User: The target is a YceI family protein from a Deltaproteobacteria bacterium.

Target sequence: MTRLGMGIALLLGFLVYGCGRSNYDLTQTTTVTSGDGPTFSLRLAGDDAGDFLSAKLRIESVQVTGGGAVLANAVQTPEVDLADIGRAHLLATFQAPAGVEDVEFLVGFAGGTLTTSKGSFTVDARCQTLRLTGKVSRITERKHAVIHLDVARSFVPGGAGLTLVPHFQLVY

Starting minibinder: MIELEYDTFRRRFRRDEVTAEDFLDFYREARRRFPDEPDPRGRLTYEMPDGGTATLYGFSSEEFAEAIYRQIFQ

Predicted structure:
């Protein structure tokens, strides 16, 4: 496992913040298995966004794993607006192989912009990653799982703008 | 559960026992242990009440530690 040991693998574009390679589990790529089972979705919705004209976040990476395999890793929606009331933005679609009881969701952000009546604020969300476990039995009932991010409570003033500090939960 | 990590240096705290000074103390100690890194940008992992976790990286150790603490716990 000395492939590019050191931090050399992190020189892809000079990851100046030292963030992990949110997509680099892909060097151990397990082919997403085409299956006969139902297709599930992972989605992202904003809560408590009423004071925002928009709350845009860019999605850098999405990965769904289960049973030792990568079930999805494509970014379906590169930018979401968490102030888009009533919208659950699609993050991934996936199928769970037979016998898999848990899937793991890994969502990475790149950045964004919050806009209020007082102005627009740049969001630093690079290298911010959510990790959640979804129960396949619960997802099977709804065909989806939704991450709810509390917009009013997830941003800290700092630097030249805001930093994303997520307050979230998974809802089936 | 709250976990702060830089290189091999880790501290875990119970959510109901951690303070803003604990965050500051972590980053001051990381700077002392790793003097070649003038701003040790560690990882912060915290668990939401429902069991999901967030991992953050790259916030300034002293300048933003208290604000990040307040955001997580306010």
């Amino acid at each position: 496992m000395t492939r590019l040991g050191m931090g050399i693998a992190l020189l892809l574009g000079f990851l100046v913040y030292g963030c992990g390679r949110s997509n680099y589990d892909l060097t151990q790529t397990t082919t997403v298995t085409s299956g006969d089972g139902p297709t599930f979705s992972l989605r992202l919705a904003g809560d408590d966004a009423g004071d925002f004209l928009s709350a845009k976040l860019r999605i850098e990476s999405v990965q769904v794993t289960g049973g030792g395999a990568v079930l999805a890793n494509a970014v379906q929606t590169p930018e979401v607006d968490l102030a888009d009331i009533g919208r659950a933005h699609l993050l991934a679609t996936f199928q769970a192989p037979a016998g898999v009881e848990d899937v793991e969701f890994l969502v990475g952000f790149a950045g964004g912009t919050l806009t209020t009546s007082k102005g627009s604020f740049t969001v630093d969300a690079r290298c911010q990653t959510l990790r959640l476990t979804g129960k396949v039995s619960r997802i099977t009932e709804r065909k989806h799982a939704v991450i709810h991010l509390d917009v009013a409570r997830s941003f800290v003033p700092g630097g030249a703008g805001l930093t994303l500090v997520p307050h979230f939960q998974l809802v089936y | 559960m709250i976990e702060l990590e830089y290189d091999t240096f880790r501290r875990r705290f119970r959510r109901d026992e951690v303070t803003a000074e604990d965050f500051l103390d972590f980053y001051r100690e990381a700077r002392r242990r790793f003097p070649d890194e003038p701003d040790p940008r560690g990882r912060l992992t915290y668990e939401m009440p429902d069991g999901g976790t967030a991992t953050l990286y790259g916030f300034s150790s002293e300048e933003f530690a208290e604000a990040i603490y307040r955001q997580i716990f306010q």

Advisor: Every structure and outcome here reflects how a computational model sees the interface, and none is a laboratory measurement.

User: Where does a binder with Y46I and D50E land relative to the starting template?

Advisor: Below it in the predictions. In the template, Y46 rests against target V165 and P166 and hydrogen-bonds to the P166 backbone, while D50 touches target Q169 and bonds to the L170 backbone. Isoleucine has no hydroxyl and glutamate reaches farther, so either could disturb a bond, but the variant has no reliable pose to inspect.

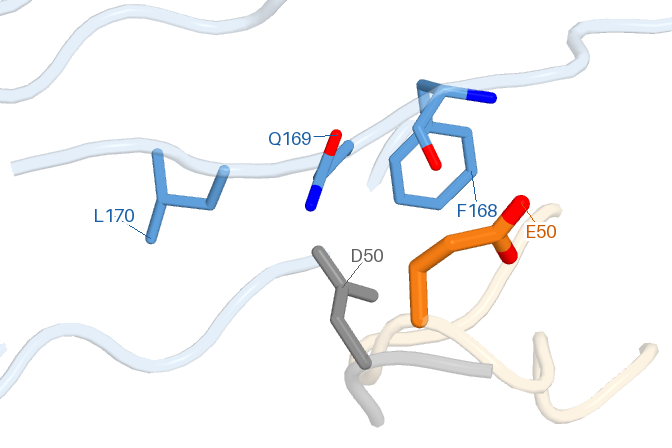
D50E near target F168, Q169 and L170, with the old side chain gray, the new one orange and target residues blue. Throughout, dashed lines are the polar contacts of just the one model drawn; the text follows the consensus of the predictions, so the two can differ.

User: How would binding shift with L56N and Q71L?

Advisor: It is predicted to weaken sharply, leaving the binder's placement uncertain. L56, on a strand, sits against target Q128 and V165. Q71, on a helix, bonds to the target's R153 backbone and touches V156 and V165. Asparagine makes a greasy contact polar and leucine removes a hydrogen-bonding amide, so both are suspects.

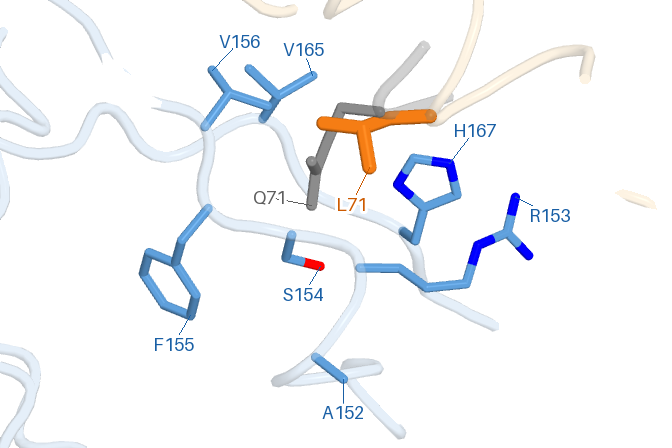
Q71L with target R153, V156, V165 and H167.

User: If the binder carries Y46F and T55N, does binding get stronger?

Advisor: No, it is expected to become much weaker, with no dependable pose. Phenylalanine keeps the Y46 ring but lacks the hydroxyl that presumably bonds to target P166. T55 pairs backbone to backbone with target T129, and asparagine generally suits a strand less well than threonine.

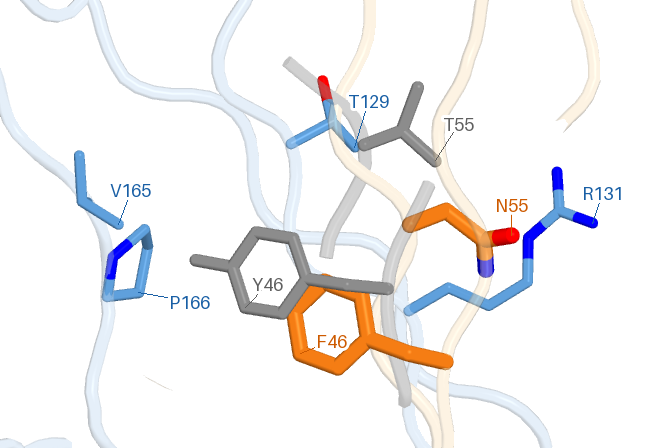
T55N and Y46F with target T129, R131, V165 and P166.

User: Would I regret ordering F9L with Q71N, binding-wise?

Advisor: No, predicted binding improves, and this becomes the template. N71 keeps the glutamine's contacts with target R153, V156, V165 and H167, and gains a further hydrogen bond to H167. The shorter amide seems to fit well here. Position 9 makes no lasting target contact either way, though its share of the gain is untested.

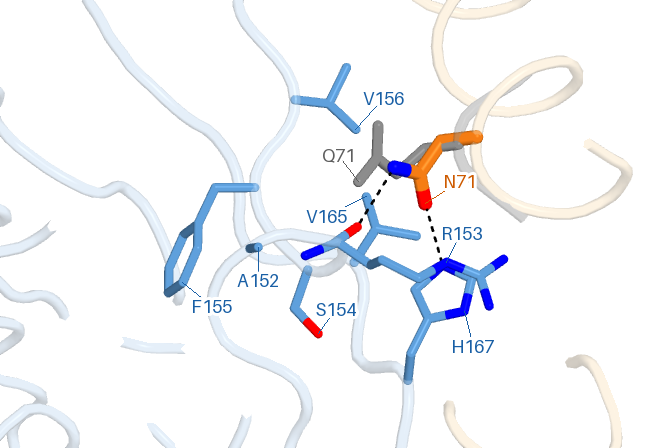
Q71N among target R153, V156, V165 and H167.

User: Where does the A54V and L56A variant land?

Advisor: Far below the template, with no trustworthy pose predicted. A54 nestles against target P166 and F168, and L56 covers Q128 and V165. The swaps add bulk at one strand position and remove it at the other. Alanine may leave V165 poorly covered, but the effects cannot be separated.

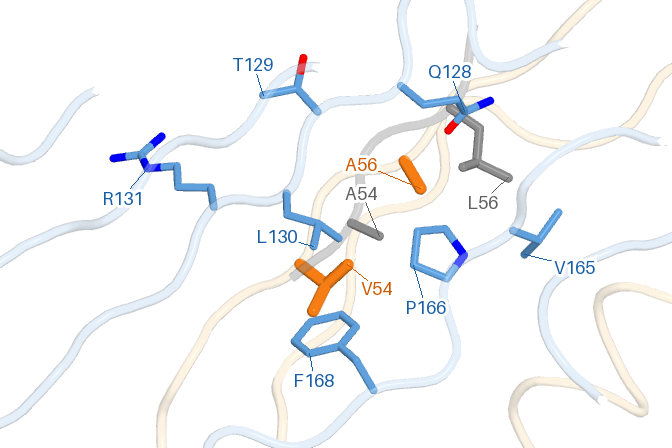
A54V and L56A with target Q128, V165, P166 and F168.

User: What happens to binding with R41Y and I72V?

Advisor: It likely weakens. Position 41 holds no steady contact before or after. I72 leans on target V165, whereas the smaller valine only grazes V165 and H167. The binder's helix seems to resettle: A67 and I68 gain contact with target V156 and V165, but F64 leaves G158, and N71 loses its V165 contact and added H167 bond.

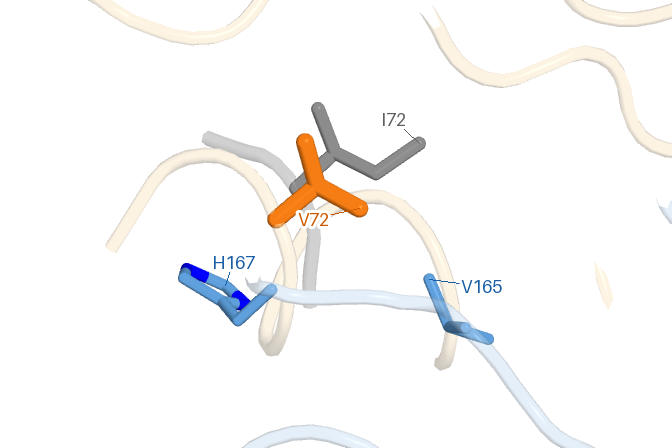
I72V beside target V165 and H167.

User: Would Y57P and N71R strengthen binding?

Advisor: No, the prediction is weaker binding. P57 still touches target C127, but the backbone bond to Q128 disappears, consistent with proline lacking an amide hydrogen. R71 lies against target R153 and bonds to the F155 backbone, giving up asparagine's R153 bond and added H167 bond. New contacts from binder Y46, I68 and Q74 apparently do not compensate.

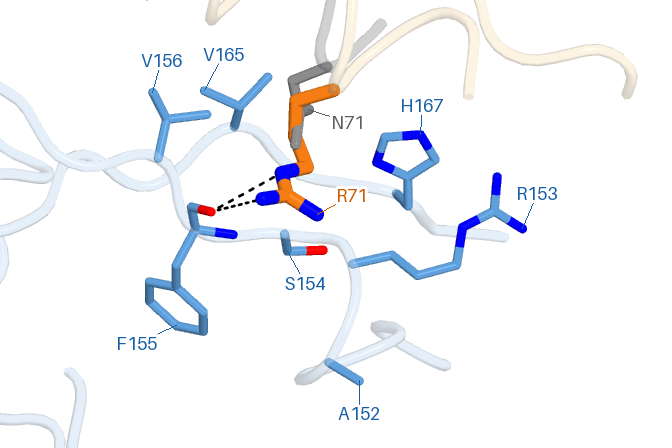
N71R with target R153, F155, V156 and H167.

User: Is D39Y, Y46D, L56I and A67Y an order I'd regret?

Advisor: Probably, as predicted binding falls steeply and the pose becomes uncertain. Aspartate removes the Y46 ring beside target V165, isoleucine reshapes the L56 contact, and tyrosine adds bulk where A67 just brushes target V156 and P157. D39 has no steady contact in the template. No one swap can be blamed.

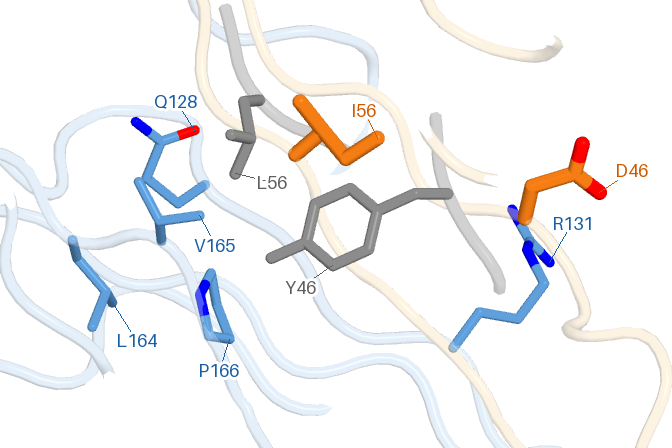
L56I and Y46D, laid onto the template's pose, near target Q128, V165 and P166.

User: Where does A54V with F64D rank?

Advisor: Far below the template in the predictions, without a settled pose. Valine again enlarges the side chain facing target P166 and F168. F64 lies across target V156, G158 and T163, and aspartate would put a short, charged group on that uncharged patch, which may be costly.

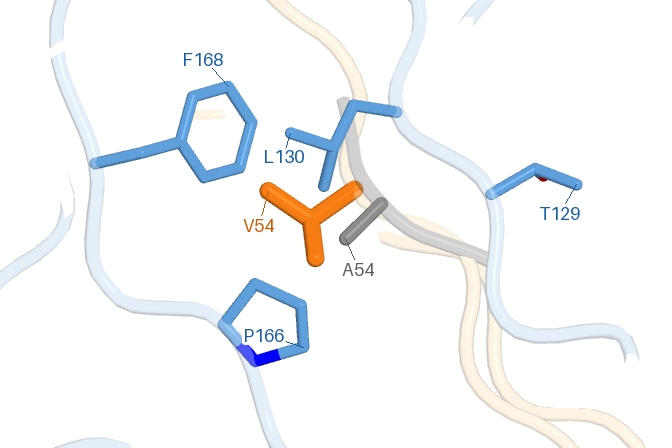
A54V, laid onto the template's pose, near target L130, P166 and F168.

User: How does binding respond to R41Y, M48V, A54W and I68L?

Advisor: It is expected to drop greatly, and no clear pose emerges. Tryptophan is probably too large for alanine's place against target P166 and F168, and valine lacks the reach of M48 toward H167 and F168. I68 only skims the target and R41 has no steady contact, but neither swap is cleared.

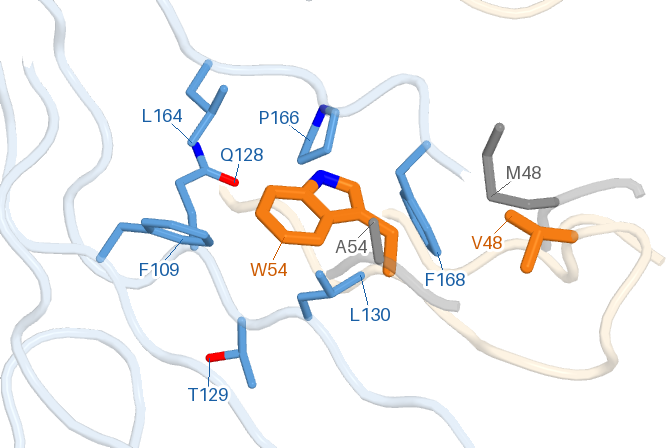
A54W and M48V with target L130, P166 and F168.

User: Does the binder hold on more tightly with D39V and A67L?

Advisor: No, modelled binding weakens. L67 only brushes target V156 and P157, as alanine does, and position 39 has no stable contact in either form. The contacts do not explain the loss.

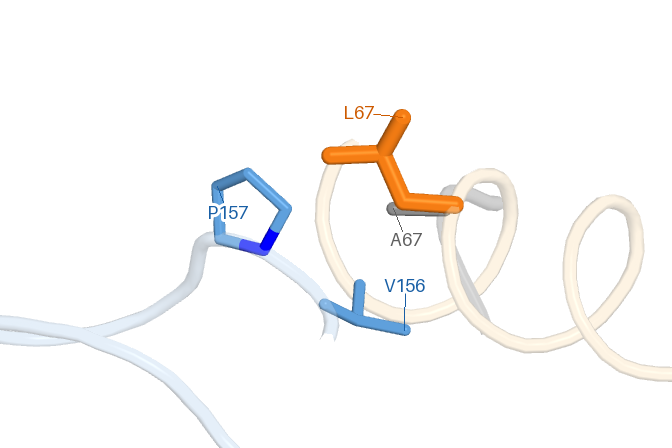
A67L near target V156 and P157.

User: Would I regret Y46R with A54G?

Advisor: Probably, since predicted binding is much worse and the binder cannot be placed reliably. Arginine replaces the ring at target V165 and P166 with a flexible, charged chain. Glycine removes the methyl facing P166 and F168 and may loosen the binder's strand.

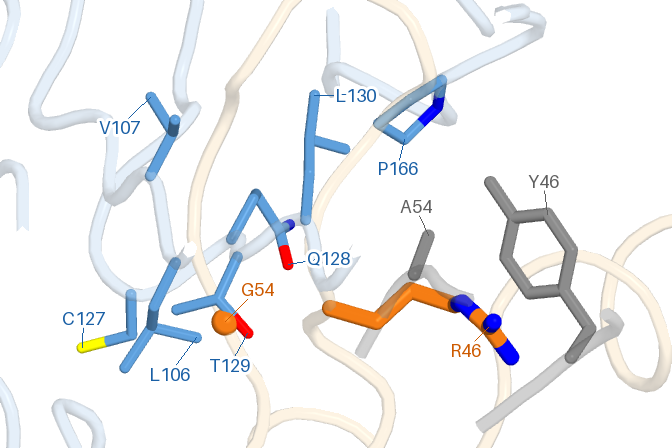
A54G and Y46R, laid onto the template's pose, near target Q128, T129, L130 and P166.

User: Where do Y46F, L56M, F64N and N71Y leave the design?

Advisor: Far below the template, with no convincing pose predicted. The Y46 hydroxyl goes again, the L56 contact with target V165 becomes more flexible, and the F64 ring leaves V156, G158 and T163. Tyrosine may also crowd the site where N71 bonds to target R153 and H167. Any of these could contribute.

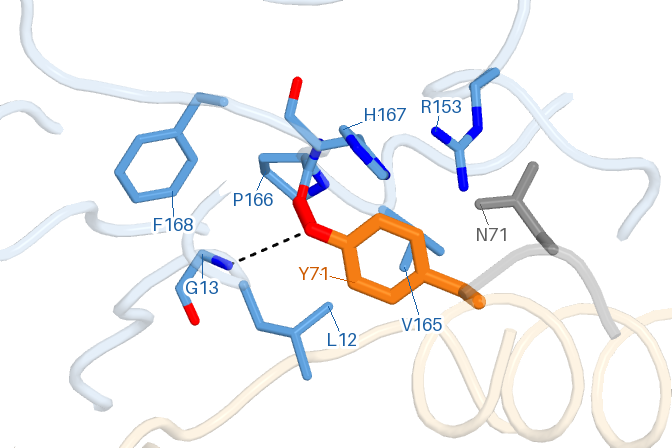
N71Y with target R153, V165, P166 and H167.

User: How would binding shift with Y57E and F64Q?

Advisor: It is predicted to strengthen, making this the template. E57 keeps the contact with target C127 and forms a salt bridge with the positively charged R126, though the backbone bond to Q128 lapses. Q64 trades the ring's packing for a hydrogen bond to target T163, and binder I68 settles against V165. Both swaps find polar partners, so the credit cannot be divided.

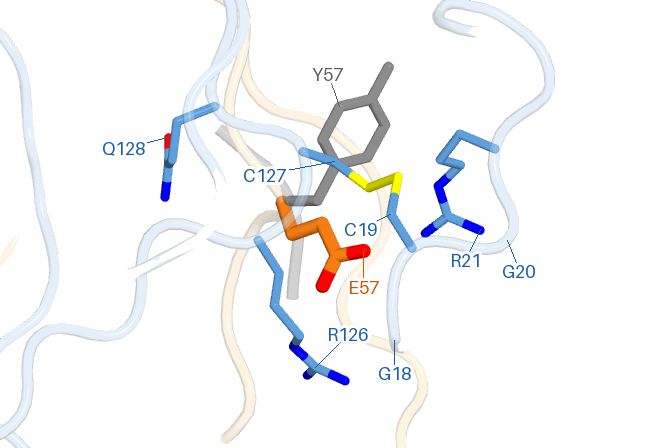
Y57E near target C19, R126, C127 and Q128.

User: Do T19S, M48N, A54V and N71R make binding stronger?

Advisor: No, it is expected to weaken. Position 19 stays off the target. N48 bonds to the target's F168 backbone but loses methionine's contact with H167, and R71 drops asparagine's bonds to H167. Binder Y46 also slips off target V165, and D50 loses its L170 bond. V54 still sits against P166 and F168, so valine can fit here, and the uncertain poses of earlier A54V variants may owe more to the accompanying swaps.

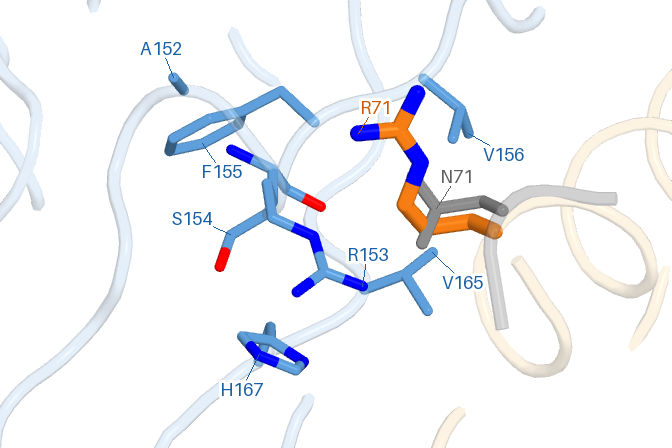
N71R alongside target R153, V156, V165 and H167.

User: Are E5S and A20L swaps I'd regret?

Advisor: Probably, because predicted binding gets much worse. Neither position steadily touches the target, before or after, and the only contact lost is binder I68 against target V165. That hardly explains so large a drop, and an effect on the binder's own fold is only a guess.

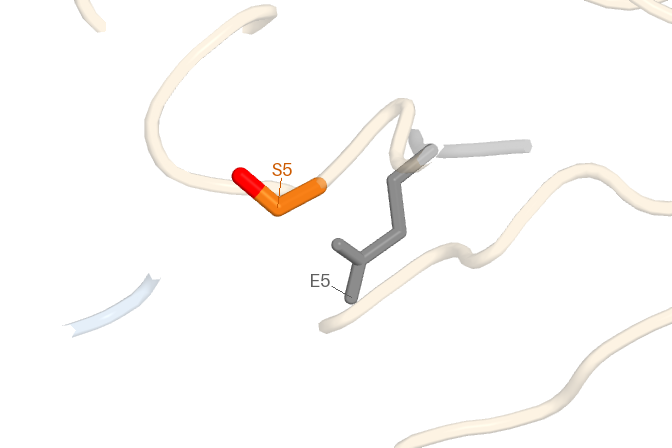
E5S, with the old binder laid onto the new pose and no target residue close enough to draw.

User: Where does a variant with Y46E, D50Q, A54S and A67V land?

Advisor: Far below the template, and its predicted placement is unreliable. Glutamate removes the ring at target V165 and P166, glutamine alters the side chain beside Q169 and L170, and serine brings a hydroxyl to the nonpolar P166 and F168. Valine adds bulk near V156. The cause remains unresolved.

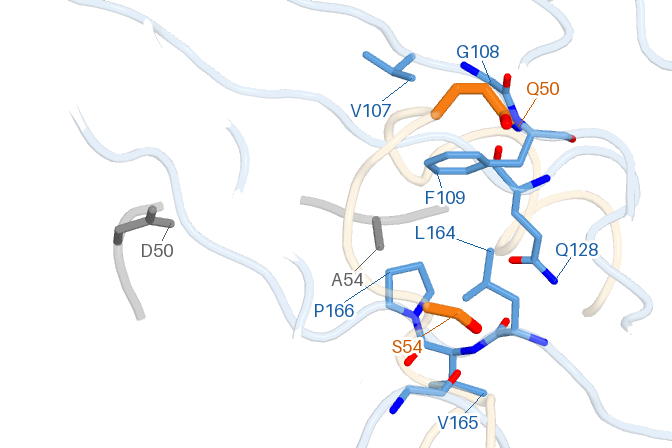
A54S and D50Q, laid onto the template's pose, near target Q128, L164, V165 and P166.

User: What would T8S, R15P, A20L and A30L do to binding?

Advisor: They are predicted to strengthen it, and this becomes the template. None makes a steady target contact. Elsewhere, binder E57 regains the backbone bond to target Q128 and A67 meets V156, while Y46 and I68 leave V165 and N71 loses its backbone bond to H167. The benefit may come indirectly, through the binder's fold. A20L also appears in the E5S variant, so it does not decide the outcome alone.

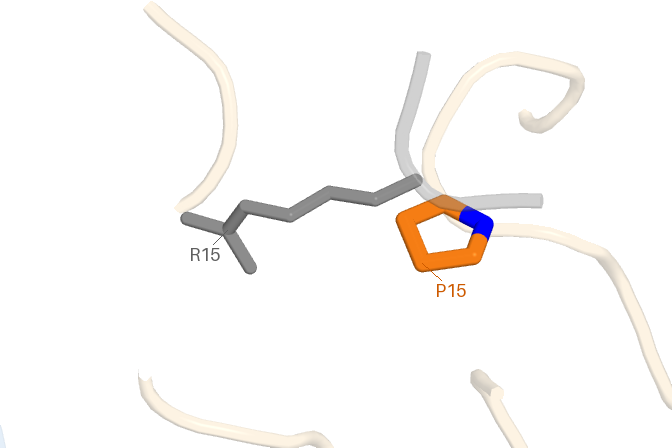
R15P, with no target residue close enough to draw.

User: Which design is best overall?

Advisor: That one, which carries T8S, F9L, R15P, A20L, A30L, Y57E, F64Q and Q71N. It is predicted to bind far better than the start, with a confidently modelled interface.

Final sequence: MIELEYDSLRRRFRPDEVTLEDFLDFYRELRRRFPDEPDPRGRLTYEMPDGGTATLEGFSSEEQAEAIYRNIFQ

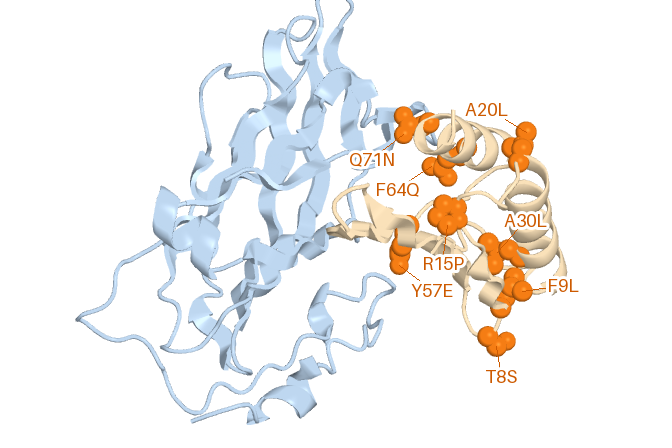
The final complex, with the target pale blue, the binder pale orange and side chains that differ from the start as orange spheres.

User: What does this target want from a binder?

Advisor: The predictions favor a strand that pairs with the target's own, joining binder T53 and T55 to target R131 and T129, and the E57 backbone to Q128. Around it, they favor nonpolar cover for target V165, P166 and F168: a small side chain at 54, leucine at 56, methionine at 48 and isoleucine at 72.

Among the polar contacts, they favor Y46 and D50 bonding to the target backbone at P166 and L170, a short amide at 71 for R153 and H167, and glutamine at 64 for T163. Negative charge seems to suit target R126, although its salt bridge in the final design comes from binder D39 rather than E57, while binder R41 pairs with target D124.

They disfavor replacing Y46 or L56, since every variant that does so loses a reliable pose. Proline at 57, tryptophan at 54 and larger side chains at 67 or 71 also appear only in poorer variants. Each swap comes with others, so these preferences are inferences, and even changes away from the interface can move predicted binding either way.